# Fitting a minibinder to a helix-turn-helix regulator

The chosen site on this helix-turn-helix transcriptional regulator from Sphingomonadales poses a problem of mixed chemistry. Tryptophans and leucines lie among acidic and basic side chains, so a binder must cover greasy surface while accommodating polar groups that would otherwise face water.

Target sequence: MNADWMRTIERAELREGGKLFLLWSDGTAAELEAPSAKGPVTLGEWGHSLEWADGTELGADSLWLETLTAIGRDDARQFLQWRLANGLSLARAADELGLSRRTVAYYSNGTRPVPKAILLACKGWDASHPKRKAA

Starting binder, 70 residues in three helices: MEISYEEFKRRYREHALRYLRRQLENFLRNNGGGEVSEEILEDFKADFEEDNPELVERLYRRYLRRRRRR

This is the structural model for those sequences.
Amino acid sequence: MNADWMRTIERAELREGGKLFLLWSDGTAAELEAPSAKGPVTLGEWGHSLEWADGTELGADSLWLETLTAIGRDDARQFLQWRLANGLSLARAADELGLSRRTVAYYSNGTRPVPKAILLACKGWDASHPKRKAA
Amino acid sequence: MEISYEEFKRRYREHALRYLRRQLENFLRNNGGGEVSEEILEDFKADFEEDNPELVERLYRRYLRRRRRR
């Protein structure tokens, strides 16, 4: 079972109209709005970042969340973002939600629709687990 | 010289775990969470160590293609 949170970029290309094309390690392809960075984009050595000549850097984690929204999978984006923002591994999220680890992985990598009830459970979990902010 | 798949996998794993910690720190900080505890990191390491053989193999094939284009 592939964990989707370590997903990497295979290819990135700047395109006309201020677009950024991404091909992901699982075959997902998307076009996003390119940042206002200057110069050509290059792929970081392990596919975990994009780097522009002007020093701008974007992490694959943020780009993947944008990709999920761009391809119509905001449900998967919400679920994955909830897990990562709360430091929840596949196994821990499964325990917290009463699901199998396999099901959590499917929701996280976007291979299954995330039911609204599950997204509501994530919000309920947040409400019962308030976070402390650094001062 | 080209490195073996097993050595590539070890290097990728070490890099990925460092990236994992940085990524979790960013998400927790940006979402009002605390520091990444060692317990949280160990949970994610356990998931990662089981979950990515196909990805690592694909990255290795890309590494080999780049070395062999000369």

All structures and outcomes here come from computational prediction, and real binding may differ. Each design is compared with the template, the best binder up to that point. Edited residues always belong to the binder.

## 1. Positions 23, 43 and 54

With histidine in place of Gln23, methionine in place of Asp43 and arginine in place of Glu54, predicted affinity falls. In the template, Gln23 rests on target Asp61, Asp43 forms a salt bridge with target Arg92, and Glu54 grazes target Asn2. Methionine cannot make that bridge, a possible cause, but the new design has no reliable pose to inspect.

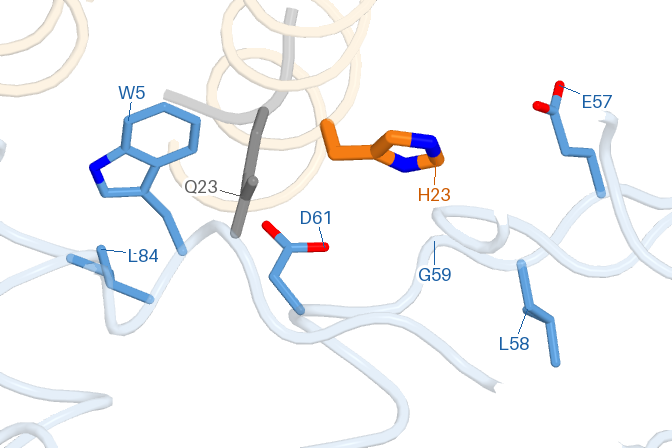
Histidine in place of Gln23 near target Trp5 and Asp61, with the old side chain gray, the new one orange and target residues blue. The close-ups each come from a single predicted structure, whose polar contacts are dashed; only those that persist from model to model count as bonds in the text.

## 2. Positions 23, 27 and 55

Glutamate in place of Gln23, histidine in place of Phe27 and isoleucine in place of Leu55 give a predicted gain. In helix 3, Ile55 settles against target Thr8 and Ser25, which leucine only brushes. The helix 1 changes look unpromising: Glu23 puts negative charge beside target Asp61, and His27 keeps target Leu84 but loses phenylalanine's contacts with Asp61, Leu65 and Ala85. Better packing may outweigh these costs, though no edit is isolated. This becomes the template.

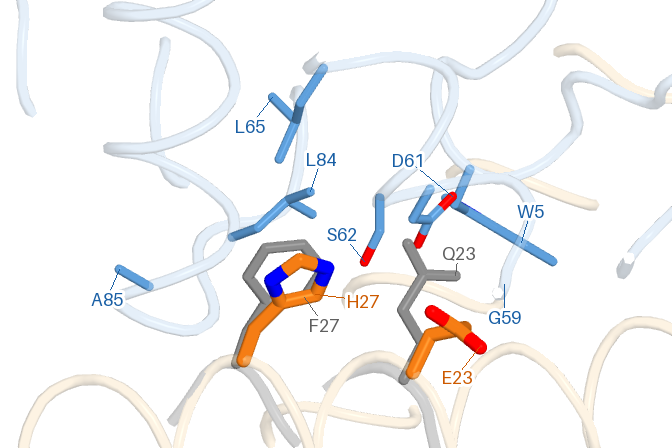
Histidine in place of Phe27 and glutamate in place of Gln23, near target Asp61, Leu65 and Leu84.

## 3. Position 59

Aspartate in place of Leu59 is expected to reduce affinity. The helix 3 leucine has no lasting target contact, and aspartate merely grazes target Thr8. Binder Tyr19 even gains contact with target Ser49, so the interface does not explain the loss.

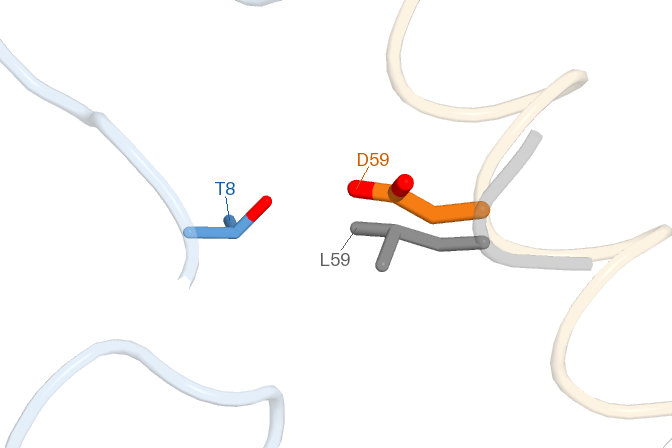
Aspartate in place of Leu59, near target Thr8.

## 4. Positions 22, 51 and 62

Given lysine in place of Arg22, lysine in place of Asp51 and leucine in place of Arg62, predicted binding is far weaker, with no dependable pose. In the template, Arg22 pairs with target Glu57 and Arg62 skims target Glu10. Asp51, in a loop, lies against the target's N-terminus and pairs with its Arg101. Reversing that charge is the likeliest culprit.

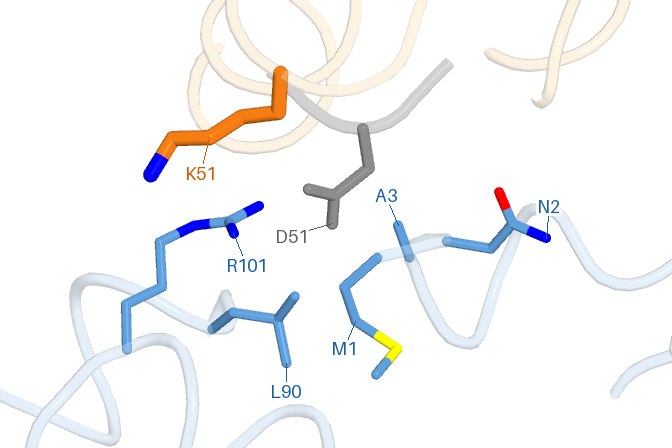
Lysine in place of Asp51, overlaid on the earlier pose near target Asn2, Ala3 and Arg101.

## 5. Positions 11, 47 and 55

Tyrosine in place of Arg11, valine in place of Asp47 and threonine in place of Ile55 bring a large predicted loss. No convincing pose remains. Arg11 only brushes target Trp46, and Ile55 covers target Thr8 and Ser25. Asp47, in helix 2, hydrogen-bonds to the target's Leu90 backbone and pairs with its Arg101. Valine's side chain can do neither, which probably matters.

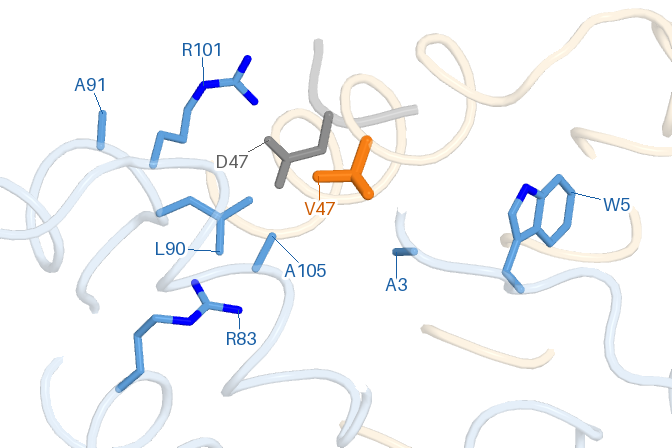
Valine in place of Asp47, near target Arg83, Leu90 and Arg101.

## 6. Position 28

Tyrosine in place of Leu28 leaves predicted affinity about the same. The larger ring keeps leucine's contact with target Asn86 and also reaches Gly87, without evident benefit. The template keeps leucine.

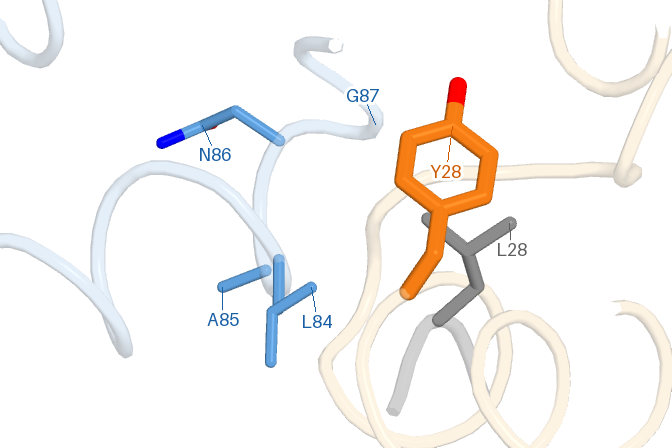
Tyrosine in place of Leu28, near target Asn86 and Gly87.

## 7. Positions 23, 28 and 39

With arginine in place of Glu23, alanine in place of Leu28 and leucine in place of Glu39, the design is less likely to bind, by the model. Arg23 turns repulsion from target Asp61 into a salt bridge and hydrogen-bonds to target Ser62. However, Ala28 loses target Asn86, Leu39 gives up the bridge to target Arg92, and binder Arg22 parts from target Glu57. One attractive new pair apparently cannot cover the losses.

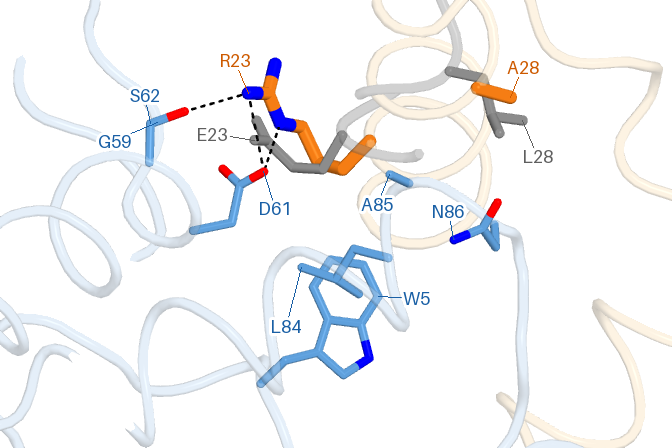
Arginine in place of Glu23 and alanine in place of Leu28, near target Asp61, Ser62 and Asn86.

## 8. Positions 40, 59 and 62

Valine in place of Ile40, glutamine in place of Leu59 and isoleucine in place of Arg62 make predicted binding weaker. Val40 still touches target Gly87, Gln59 gains a hydrogen bond to target Thr8, and Ile62 leans on target Glu10. Nearby in helix 2, though, binder Phe44 loses target Leu84, so looser hydrophobic packing may be responsible.

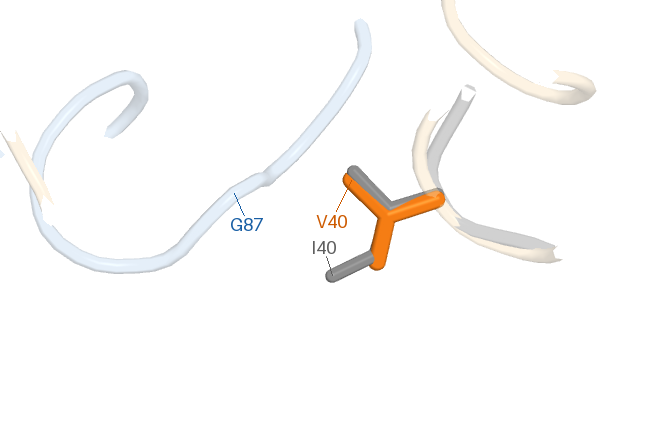
Valine in place of Ile40, near target Gly87.

## 9. Positions 19 and 47

Asparagine in place of Tyr19 and glutamine in place of Asp47 are expected to reduce affinity sharply. The pose becomes uncertain. Tyrosine's ring against target His48 is gone, as is the charge facing target Arg101. Glutamine can hydrogen-bond but is longer and neutral, so polarity alone may not suffice at position 47.

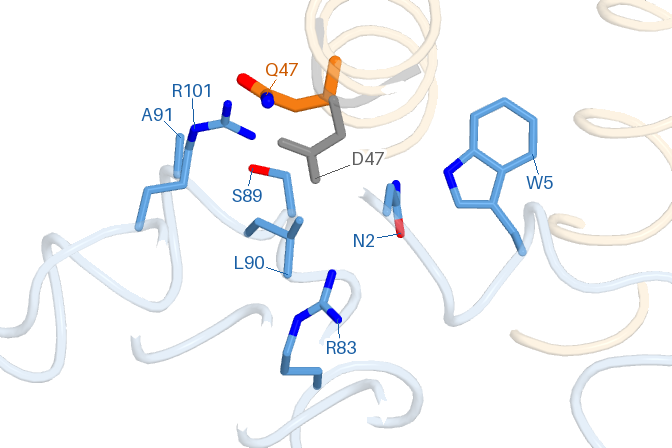
Glutamine in place of Asp47, near target Leu90 and Arg101.

## 10. Positions 15 and 54

With phenylalanine in place of His15 and glutamine in place of Glu54, predicted binding hardly changes. Phe15 preserves histidine's contacts with target Trp46 and His48 and adds Glu45, suggesting that either ring serves. Neither residue at 54 holds the target. The template stands.

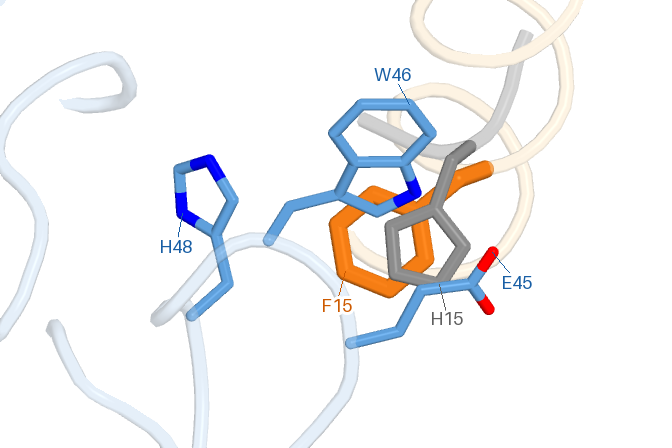
Phenylalanine in place of His15, near target Glu45, Trp46 and His48.

## 11. Position 3

Leucine in place of Ile3 makes no clear predicted difference and is not kept. Neither isomer steadily touches the target from this N-terminal loop.

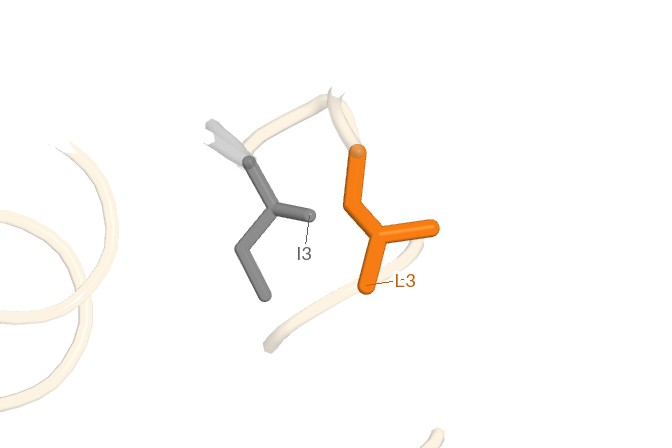
Leucine in place of Ile3, with no target residue close enough to draw.

## 12. Positions 43 and 51

Tryptophan in place of Asp43 and valine in place of Asp51 send predicted affinity steeply down. The model finds no trustworthy pose. Hydrophobic groups replace the carboxylates paired with target Arg92 and Arg101, plausibly a poor match for this basic patch.

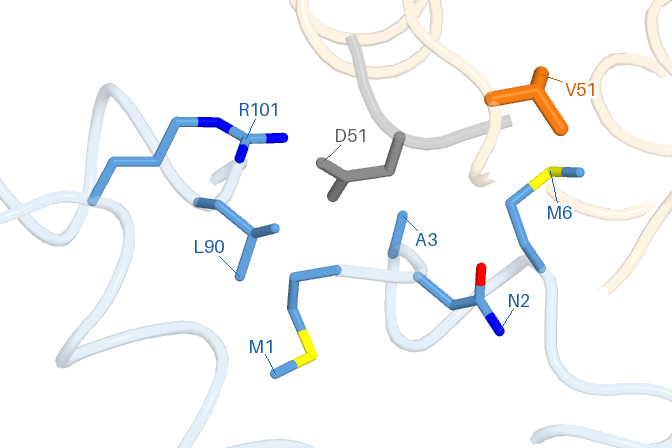
Valine in place of Asp51, overlaid on the earlier pose near target Ala3 and Arg101.

## 13. Positions 8 and 19

Aspartate in place of Phe8 and serine in place of Tyr19 produce a predicted loss. Asp8 hardly reaches target Trp46, which phenylalanine covers. Ser19 keeps contact with target His48 and adds a hydrogen bond, but binder Tyr12 slips off that histidine. Small polar groups seem poor substitutes for rings along helix 1.

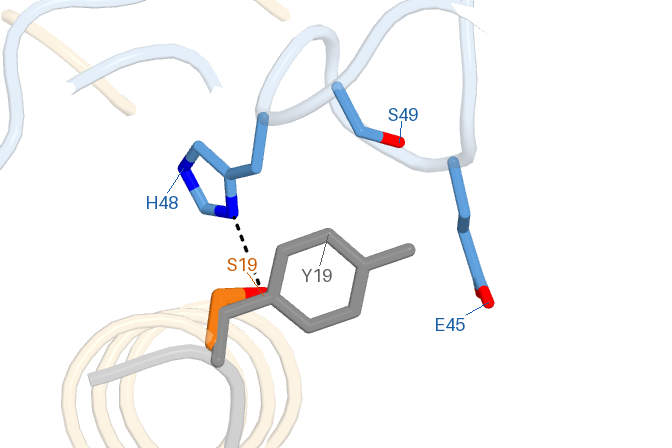
Serine in place of Tyr19, near target His48 and Ser49.

## 14. Position 33

Asparagine in place of Gly33 is expected to enhance affinity. In the loop after helix 1, glycine makes no lasting contact, whereas asparagine's amide hydrogen-bonds to the backbones of target Ala85 and Arg132. The backbone of binder Asn31 also gains a bond to target Lys131. This lone edit earns the credit, probably by fastening the loop, and joins the template.

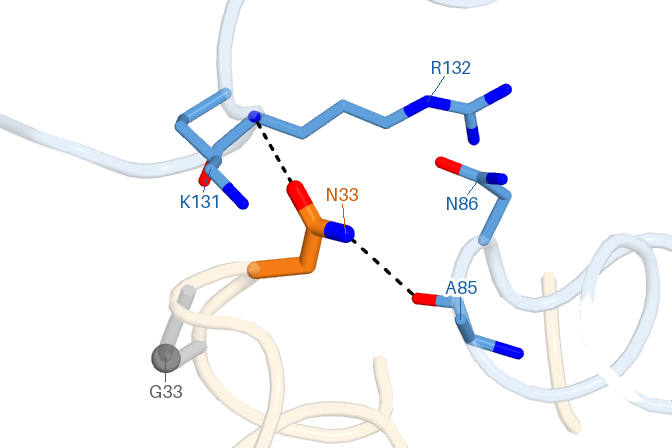
Asparagine in place of Gly33, near target Ala85, Lys131 and Arg132.

## 15. Positions 3, 39 and 58

With leucine in place of Ile3, arginine in place of Glu39 and lysine in place of Arg58, predicted affinity holds roughly level. Leu3 remains uninvolved. Arg39 trades a salt bridge with target Arg92 for repulsion, while Lys58 keeps the bond to the target's Ser25 backbone and adds a bridge to its Glu10. These effects may cancel, or the bridge from position 39 may matter little. The template is unchanged.

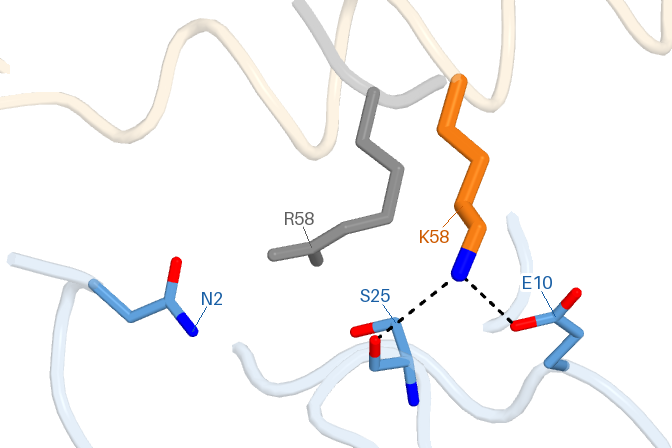
Lysine in place of Arg58, near target Glu10 and Ser25.

## 16. Positions 24, 43 and 50

Predicted binding is weaker with methionine in place of Leu24, asparagine in place of Asp43 and aspartate in place of Glu50. Met24 newly reaches target Gly87, but binder Phe44 loses target Trp5. Neutral Asn43 touches target Arg92 without a salt bridge, and the shorter Asp50 loses glutamate's bridge to target Arg101. Both charge and reach appear to count.

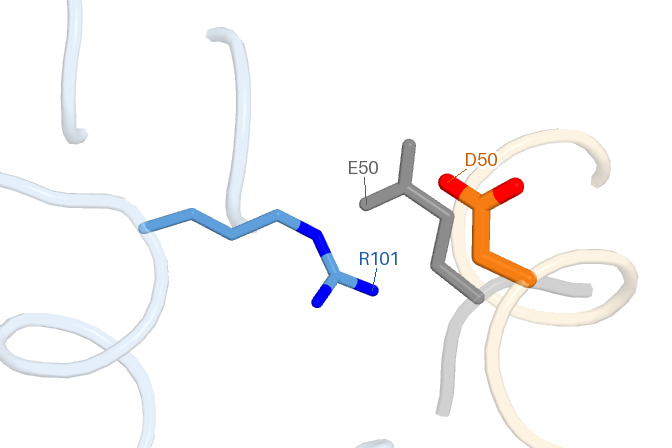
Aspartate in place of Glu50, near target Arg101.

## 17. Positions 24, 51 and 52

Tryptophan in place of Leu24, methionine in place of Asp51 and tyrosine in place of Asn52 make binding much less likely, by the model. Trp24 gains target Trp5, but the edited loop lets go. Position 51 loses target Ala3 and Arg101, and position 52 loses target Met1 and Asn2. Binder Asp47 also drops its backbone bond to that arginine. The small polar loop residues seem hard to replace.

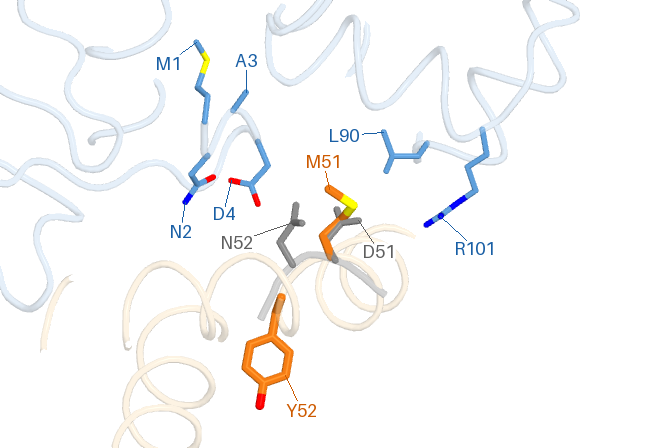
Methionine in place of Asp51 and tyrosine in place of Asn52, near target Asn2, Ala3 and Arg101.

## 18. Positions 58 and 59

Lysine in place of Arg58 and aspartate in place of Leu59 lower predicted affinity. This time Lys58 lacks arginine's hydrogen bond to the target's Ser25 backbone and makes no salt bridge, while Asp59 only skims target Thr8 and Ser25. The lost bond may contribute, although aspartate alone is also unfavorable in design 3.

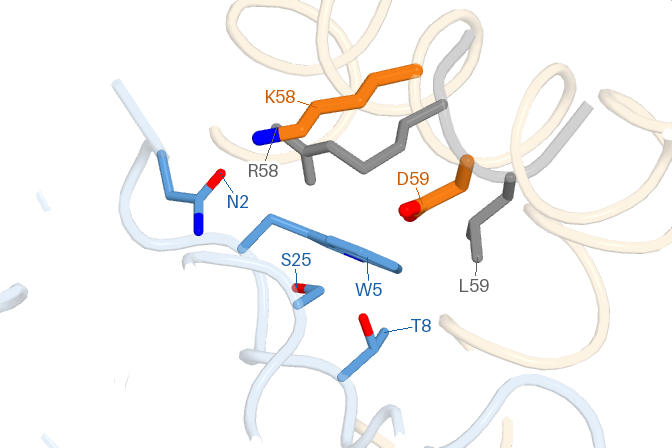
Lysine in place of Arg58 and aspartate in place of Leu59, near target Thr8 and Ser25.

## 19. Positions 28 and 59

With tyrosine in place of Leu28 and aspartate in place of Leu59, predicted affinity rises greatly. Tyr28 again adds target Gly87 to Asn86, and Asp59 grazes target Trp46 rather than Thr8. Helix 1 appears to resettle: binder Ala16 meets target His48, Tyr19 hydrogen-bonds to target Ser49, and Glu23's charge no longer crowds target Asp61, although some other contacts lapse.

Alone, on the template before Asn33, tyrosine is neutral and aspartate unfavorable. The benefit therefore seems to depend on context, and neither edit can claim it. Both are kept.

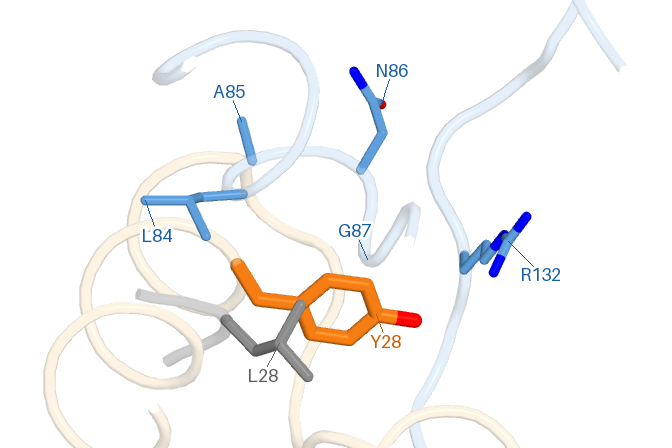
Tyrosine in place of Leu28, near target Asn86 and Gly87.

## What this target wants

Design 19 is the best overall, carrying Glu23, His27, Tyr28, Asn33, Ile55 and Asp59. Its modelled interface is confident, and its predicted binding is far stronger than the starting binder's.

Final sequence: MEISYEEFKRRYREHALRYLRRELENHYRNNGNGEVSEEILEDFKADFEEDNPEIVERDYRRYLRRRRRR

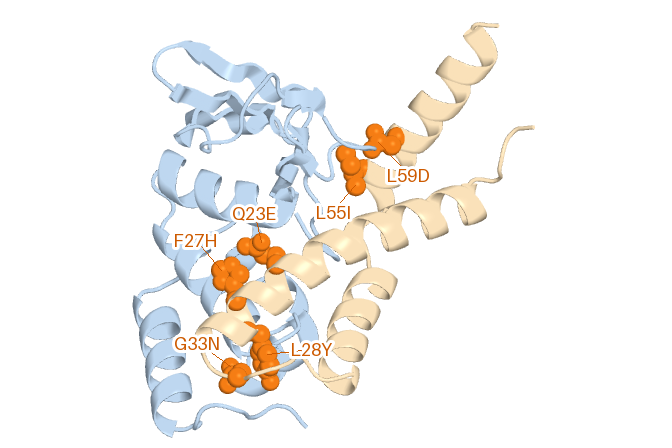
The final complex, with the target pale blue, the binder pale orange and side chains that differ from the start as orange spheres.

The predictions favor rings at binder positions 8, 12, 15 and 19, around target Trp46 and His48. Binder His27, Tyr28, Ile40 and Phe44 cover the target's stretch from Leu84 to Ser89, with Asn33 bonding to its backbone. Binder Arg22 complements target Glu57, while Arg58 and Arg62 meet target Glu10.

The predictions also favor acids facing the target's arginines. Binder Asp47 finally pairs with target Arg83 and Arg101, and every design replacing Asp47 or Asp51 suffers a large predicted loss. Replacing binder Asp43 or Glu50 accompanies losses too, although all this evidence comes from combined edits.

The changes to avoid, by the model, are removing those acids, shrinking the helix 1 rings and putting bulky hydrophobic residues in the binder's loop at 51 and 52. Positions 28 and 59 are best judged together, in the context of the whole binder.